Scientist: How does a nanobody grip a site rich in prolines and valines, where many side chains cannot form hydrogen bonds? The target is a TonB family energy transducer from Cystobacterineae.

Target sequence: MWIPTLVLCVLSATAEVPVTPPVPLEAPPPVLPAHVPPPEIPATVLLRVTIDTAGEVSHVEVRQTAGVHFDRAAMAAAVKWRFQPARRGDVPIEVRVDVPVTFVPPVHGHHLETVEASGHGP

Starting nanobody: QVQLQESGGGLVQAGGSLRLSCVASGRTSNIIITVWFRQAPGKERKFVAAIDRYQIAYAESVKGRFTISRDNAKNTVHLQMNSLKPEDTAVYYCHSQVWFSAEDYWGKGTQVTVSS

Modelled complex:
């Protein structure tokens, strides 16, 4: 009668090296074309941005639209953004991240008092 | 992962001034834009002023009377409100959006009451 073989099952949790997020370096705001009316209420485009190992934007997609003109302006701005790349430990990695881009209303054009007084400095 | 807290509201006579502060805590280096909104009772929230790294914007109804500014060392955005009118009476909220998050971050609001 043989002693049964003891199978030692060792469940090892593999520790993963931490991922640090990208750091924005330059992110100039989007520019609406002159013929596009500004929004009546704040309008937000949610972008998904691919940031490569050099910290440059290699791909942009719209996750949540605010309308074609706002979407296009947001994407045109995003391709110019620069980052320190995300890292796994000390190694730069490519990541895909969400970035909200908000357009604010500039003017309610019926308040003439504010417009007419705008030239007064401190 | 940002928390916002407003302060500086109160009761003031028409023509007076108040200075609101919005203090941010948490991952404040990720803030893209901070916006002041206001909401009168029974009304929709309305845009007041916005500041990001590159530009400042105002609602037409407050332009020339209100000034938004930022103190990065204190992670604080200020709203200086001069020449206050009864129509400025509202709860004032600060709101921020941050890099790499689809979430909206709001303060609890501060009451501003302008008496005639």
């Amino acid at each position: 009668m043989w002693i049964p073989t003891l199978v030692l099952c060792v469940l090892s949790a593999t520790a993963e090296v931490p991922v640090t997020p990208p750091v924005p370096l330059e992110a100039p705001p989007p520019v609406l074309p002159a013929h596009v009316p500004p929004p009546e209420i704040p309008a937000t485009v949610l972008l998904r941005v691919t940031i490569d190992t050099a910290g440059e934007v290699s791909h942009v997609e719209v996750r949540q639209t605010a309308g074609v003109h706002f979407d296009r302006a947001a994407m045109a701005a995003a391709v110019k953004w620069r980052f320190q790349p995300a890292r796994r430990g000390d190694v730069p990695i490519e990541v895909r991240v969400d970035v909200p881009v908000t357009f604010v209303p500039p003017v309610h054009g019926h308040h003439l008092e504010t417009v007419e007084a705008s030239g007064h400095g401190p | 992962q940002v928390q916002l807290q407003e302060s500086g509201g109160g009761l003031v006579q028409a023509g007076g001034s108040l200075r609101l502060s919005c203090v941010a805590s948490g991952r404040t280096s990720n803030i893209i834009i901070t916006v002041w909104f206001r909401q009168a009772p029974g009304k929709e929230r309305k845009f007041v002023a916005a500041i990001d790294r590159y530009q400042i914007a105002y609602a037409e109804s407050v332009k020339g009377r209100f000034t938004i500014s930022r103190d990065n060392a204190k992670n604080t955005v200020h709203l200086q409100m001069n020449s206050l009118k009864p129509e400025d009476t509202a709860v004032y909220y600060c709101h921020s959006q941050v890099w790499f998050s689809a979430e909206d971050y709001w303060g609890k609001g501060t009451q501003v009451t302008v008496s005639s």

Colleague: It can cover nonpolar surface and pair with exposed backbone. The starting design does both, mainly through CDR3 and CDR2, with further contacts from CDR1 and the framework. Numbering is sequential along each chain, not by an antibody scheme. Every structure and binding effect here comes from computation, not experiment.

Scientist: What happens to predicted affinity when R53Q is introduced into the binder?

Colleague: It holds about steady. Arg53 in CDR2 hydrogen-bonds to the backbone of target Leu25, whereas glutamine finds no lasting partner. The pose shifts: binder Ile33 gains target Thr102, while binder Phe37, Phe47 and Gln55 lose target Pro42, Val104 and Pro29, respectively. The starting sequence remains the working design.

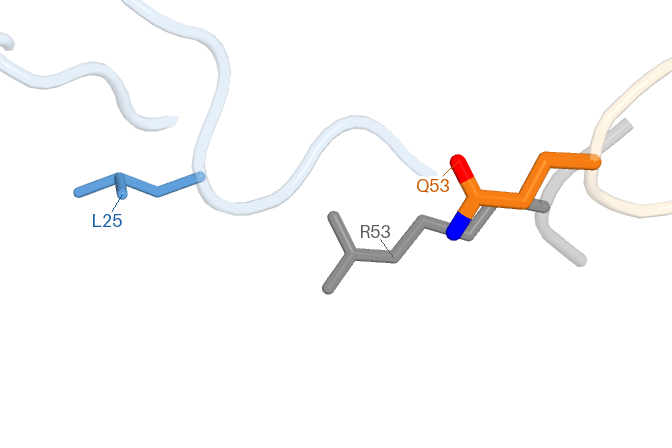
R53Q beside target Leu25, with the old side chain gray, the new one orange and the target blue. Dashes in these pictures mark polar contacts in a single prediction; the description keeps to bonds found in a majority of the models.

Scientist: I'm curious whether S101N is expected to leave the target more firmly bound.

Colleague: No, less firmly. Either residue at this CDR3 position makes a backbone-to-backbone hydrogen bond with target Asp98, but the pose moves. The smaller serine may fit more easily where the chains run close together.

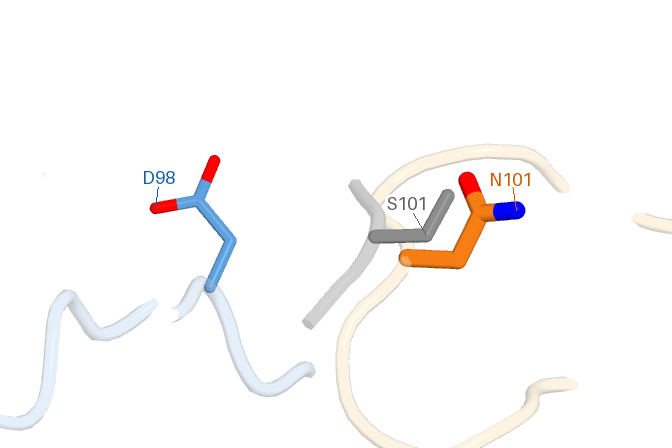
S101N with target Asp98.

Scientist: Give a verdict on Q55A: tighter, looser or the same predicted binding?

Colleague: Looser. Gln55 in CDR2 rests on target Pro29, while alanine only grazes target Val115 in a shifted pose. Binder Tyr54 also loses its packing against target Ala27 and Pro28, so the longer side chain may help seat the loop.

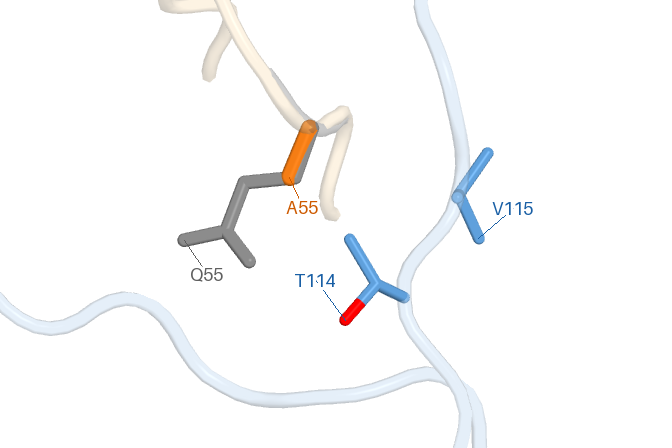
Q55A with target Thr114 and Val115, the old binder laid onto the new pose.

Scientist: What does F100M do to the modelled strength of the complex?

Colleague: It weakens it greatly. Phe100 in CDR3 nestles among target Pro22, Pro24, Phe83, Val97 and Val99, and its backbone pairs with target Asp98. With methionine, no reliable pose emerges. A flexible nonpolar chain apparently cannot stand in for the flat ring.

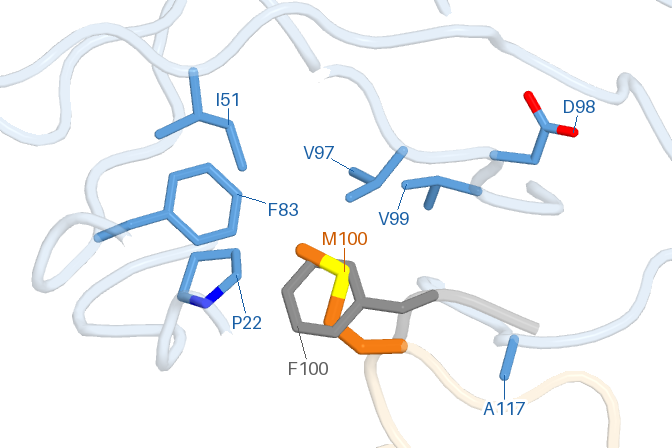
F100M with target residues including Pro22, Phe83, Val97 and Val99.

Scientist: How does computed affinity respond to D52N?

Colleague: It rises, and this variant becomes the working design. Asp52 in CDR2 only brushes target Pro29, and asparagine has no persistent contact once the pose shifts. Removing the negative charge may help the loop settle, but the contacts do not explain the gain.

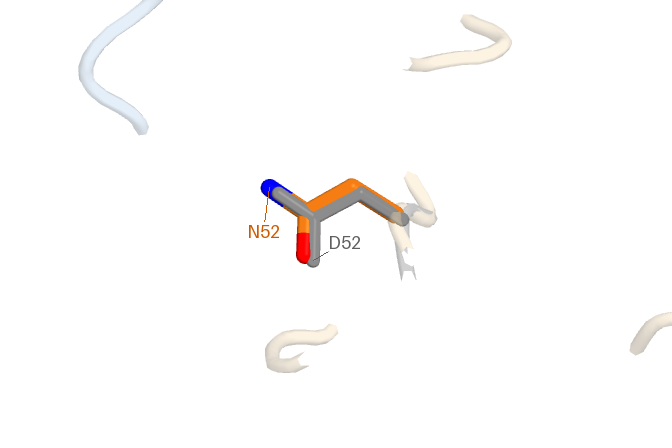
D52N, the old binder laid onto the new pose, with no target residue near enough to draw.

Scientist: Is T28L predicted to hold the target more firmly than the working design does?

Colleague: No, less firmly. Neither the polar threonine nor the greasier leucine steadily touches the target from this CDR1 position, so the cause is unclear.

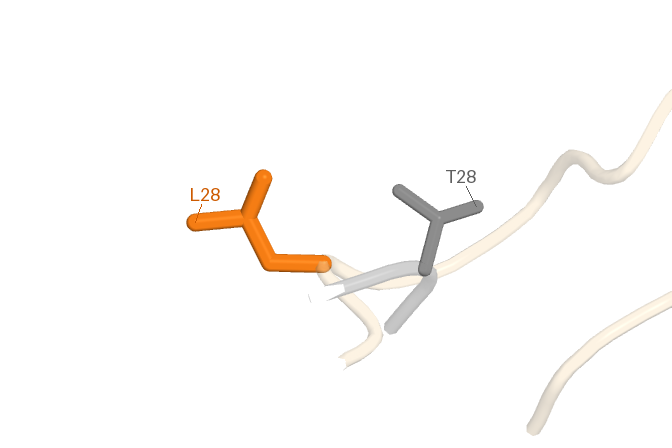
T28L, the old binder laid onto the new pose, with no target residue in drawing range.

Scientist: And I56N: tighter, looser or the same?

Colleague: Tighter in the prediction, so it joins D52N in the working design. Ile56 in CDR2 skims target Val107, Glu113 and Thr114; asparagine skims just Val107, and the pose shifts. A polar amide may suit a position that offers a hydrophobic side chain so little packing.

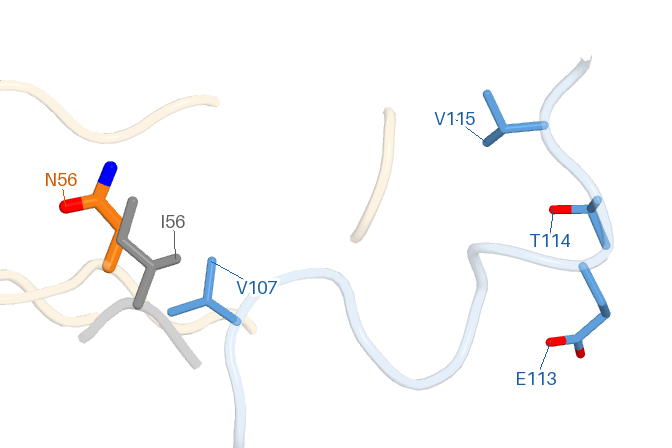
I56N with target Val107, Glu113, Thr114 and Val115.

Scientist: What is F100A expected to do to the strength of the complex?

Colleague: Weaken it severely. The binder can no longer be placed with confidence. Alanine's methyl group presumably cannot span the target's hydrophobic patch, from Pro22 and Pro24 to Phe83 and the valines, as phenylalanine does.

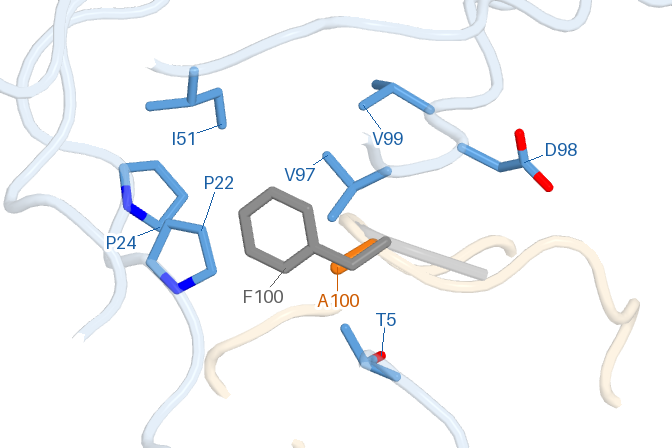
F100A laid onto the earlier pose, with target residues including Pro22, Pro24, Val97 and Val99.

Scientist: What happens to affinity with Y54V?

Colleague: Predicted affinity falls. Tyr54 in CDR2 hydrogen-bonds to the backbone of target Ala27 and lies against target Pro29. Valine keeps the proline contact but loses the hydrogen bond, which suggests that packing alone does only part of the job.

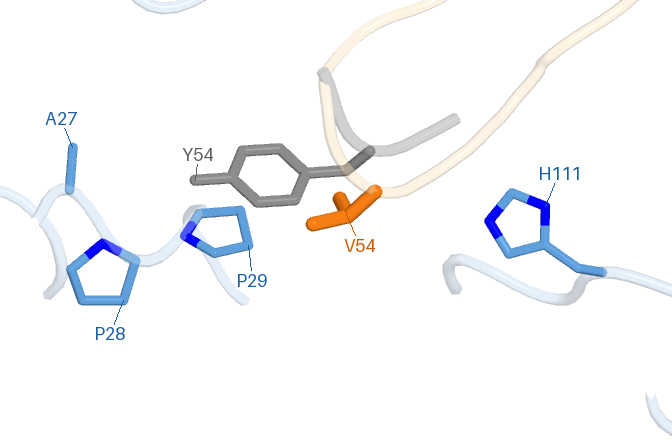
Y54V with target Ala27, Pro28, Pro29 and His111.

Scientist: Does F100H leave the target more firmly bound in the model?

Colleague: No, far less firmly. Phenylalanine's seat among the target's prolines, valines and Phe83 gives way to an uncertain pose. Histidine is aromatic too, but smaller and more polar, so the patch seems to need a hydrophobic ring in particular.

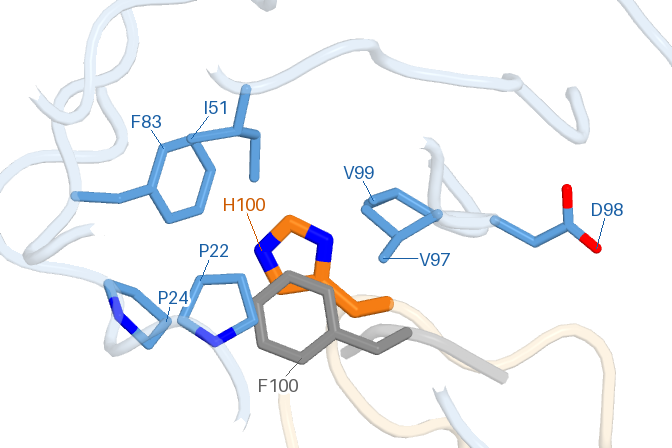
F100H laid onto the earlier pose, with target residues including Pro22, Pro24, Phe83 and Val97.

Scientist: What is the verdict on W99M?

Colleague: Much looser predicted binding. Trp99 in CDR3 spreads across target Pro24, Ala27, Trp81, Phe83 and Val99. Methionine retains only Pro24, and the pose shifts. The broad indole ring probably bridges a surface that a narrow chain cannot cover.

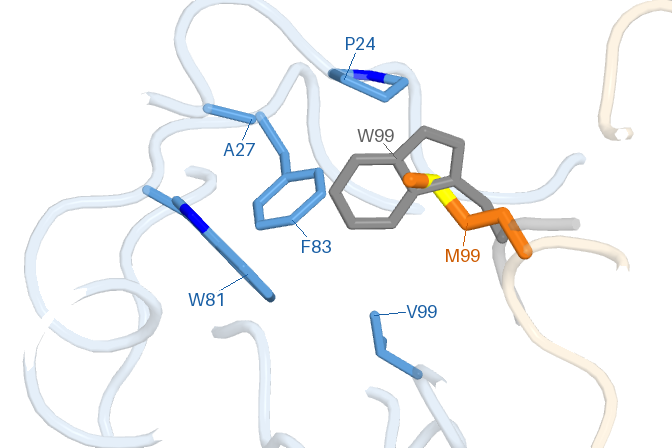
W99M with target Pro24, Ala27, Trp81, Phe83 and Val99.

Scientist: What does Q97P do to the computed strength of the complex?

Colleague: It weakens it sharply. Gln97 in CDR3 hydrogen-bonds to target Thr44 and Thr102 and leans on target Pro100. The proline variant has no dependable pose. Proline both removes the side-chain amide and constrains the backbone, and either could be responsible.

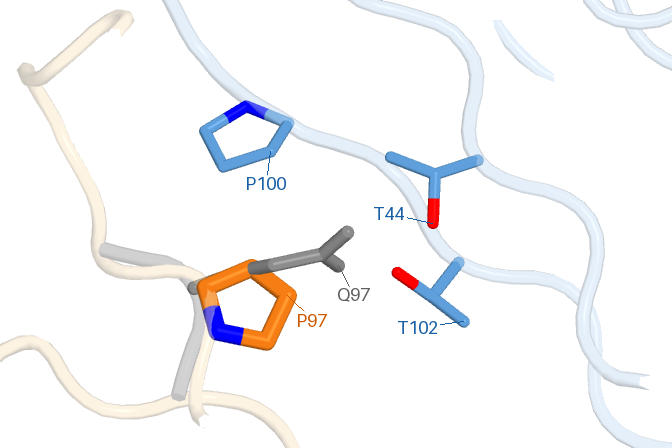
Q97P with target Thr44, Pro100 and Thr102.

Scientist: Where does predicted affinity go with V98I?

Colleague: It stays about level, and the working design keeps valine. Either side chain at this CDR3 position scarcely reaches target Pro100, so the added carbon seems to have little to do. Binder Phe47 loses contact with target Ile41 at no evident cost.

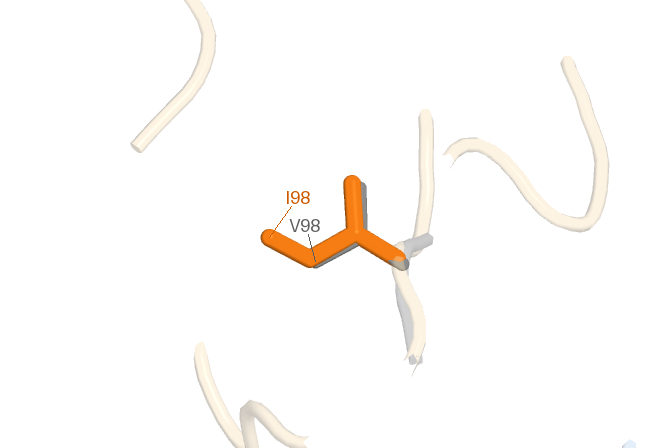
V98I, with no target residue close enough to draw.

Scientist: I wonder whether A102R gives a firmer hold.

Colleague: No, a far weaker one is predicted. Ala102 in CDR3 tucks against target Leu46 and Asp98, while arginine leaves the pose unresolved. Although it could in principle pair with that aspartate, its bulk may not fit, and the target's nearby Arg48 and Arg63 could repel it.

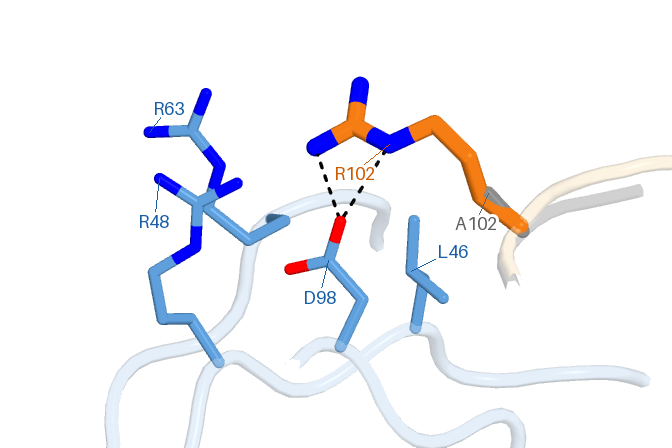
A102R with target Leu46, Arg48, Arg63 and Asp98.

Scientist: Take R53Q on the present working design: tighter, looser or the same?

Colleague: Looser, by prediction. Here neither arginine nor glutamine keeps a steady target contact, so the contacts offer no explanation. The same CDR2 replacement is roughly neutral in the starting design, which shows that an effect can depend on the surrounding sequence.

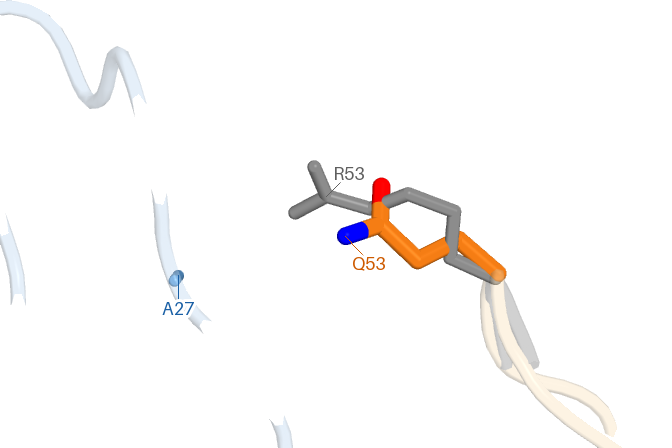
R53Q with target Ala27.

Scientist: How does A57P affect the modelled strength of the complex?

Colleague: It weakens it a great deal. Ala57 in CDR2 sits against target Val104 and Pro105, and proline keeps only Val104. In CDR3, Phe100 loses target Pro24 and Ala102 loses target Asp98, so a local backbone constraint may disturb the fit across the interface.

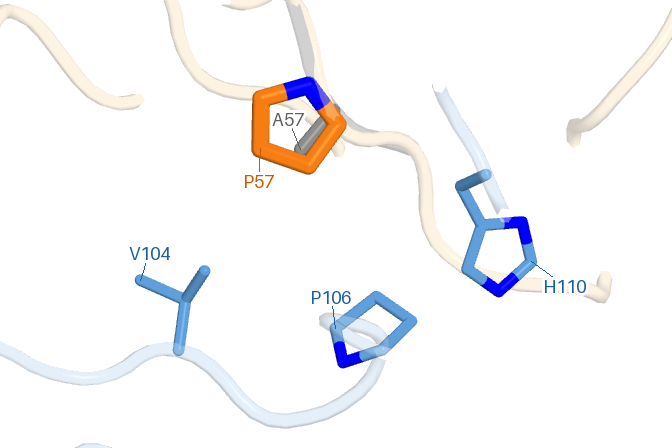
A57P with target Val104, Pro106 and His110, the old binder laid onto the new pose.

Scientist: What happens to affinity when S101L is introduced?

Colleague: Computed affinity drops steeply. Where serine pairs its backbone with target Asp98, leucine yields no trustworthy pose. Together with the asparagine result, this suggests limited room for larger side chains, polar or nonpolar.

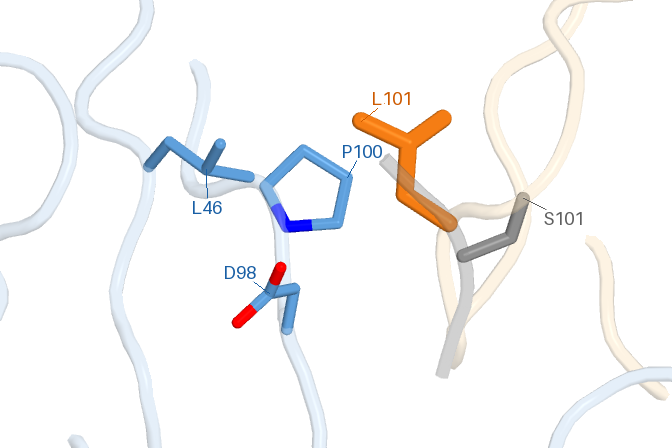
S101L with target Leu46, Asp98 and Pro100.

Scientist: Is the target expected to be bound more firmly with Y54M?

Colleague: No, much less firmly. Like valine, methionine keeps target Pro29 but loses the hydrogen bond to target Ala27. The pose also shifts and binder Gln55 comes away from target Val104, which may account for the larger penalty.

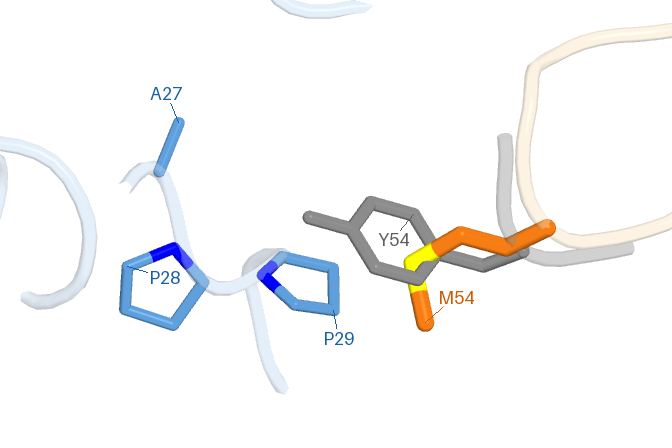
Y54M with target Ala27, Pro28 and Pro29.

Scientist: Your verdict on N30L: tighter, looser or the same?

Colleague: Tighter in the prediction, and the working design takes it on. Asn30 in CDR1 has no stable target contact, whereas leucine just reaches target Pro24. It may extend the nonpolar cover beside binder Trp99 and Phe100, though so light a touch is thin evidence.

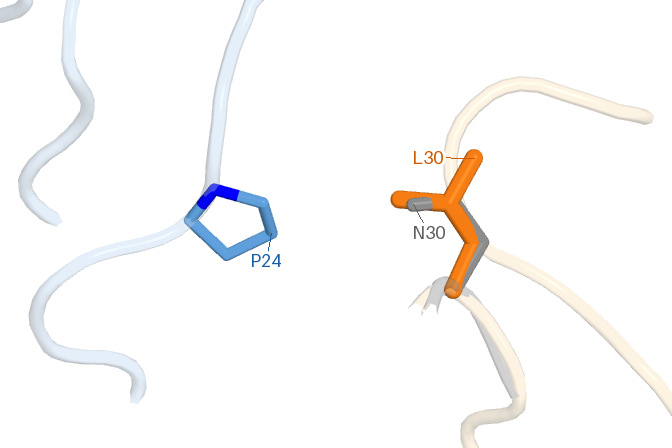
N30L with target Pro24.

Scientist: Which design comes out best overall?

Colleague: The one carrying N30L/D52N/I56N. It is predicted to bind far better than the start, with a confidently modelled interface.

Its sequence is: QVQLQESGGGLVQAGGSLRLSCVASGRTSLIIITVWFRQAPGKERKFVAAINRYQNAYAESVKGRFTISRDNAKNTVHLQMNSLKPEDTAVYYCHSQVWFSAEDYWGKGTQVTVSS

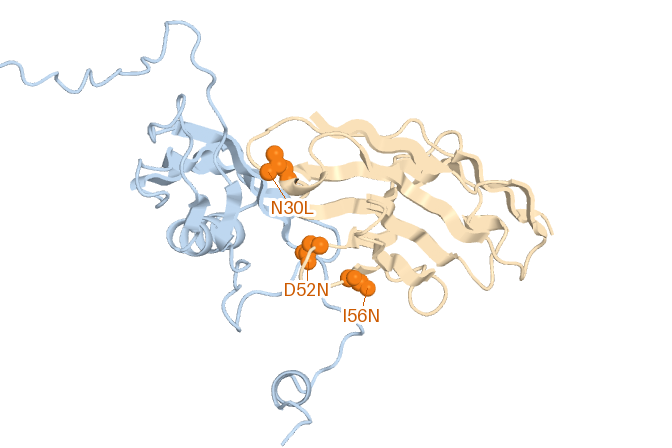
The whole final complex, with the target pale blue, the binder pale orange and the N30L/D52N/I56N side chains as orange spheres.

Scientist: So what does this target want from a binder?

Colleague: The predictions favor a CDR3 with large hydrophobic rings, Trp99 and Phe100, covering the target patch around Pro24 and Phe83. The backbones of binder Phe100 and Ser101 pair with target Asp98, and binder Gln97 offers an amide to target Thr44 and Thr102. Small side chains are favored at binder positions 101 and 102.

In CDR2, they favor Tyr54, which combines packing with a hydrogen bond to the target backbone, along with Gln55 and Ala57 against target Val104. Binder Ile32, Ile33 and Phe47 add nonpolar contacts, though no variant tests them. The predicted gains come at the fringe, from leucine at binder position 30 and asparagine at 52 and 56. Yet positions without steady contacts are not automatically free to change, as binder Thr28 and Arg53 show.

The predictions argue against trading binder Tyr54, Trp99 or Phe100 for smaller or more flexible residues, putting a polar ring at 100, adding bulk at 101 or 102, and placing proline at 57 or 97.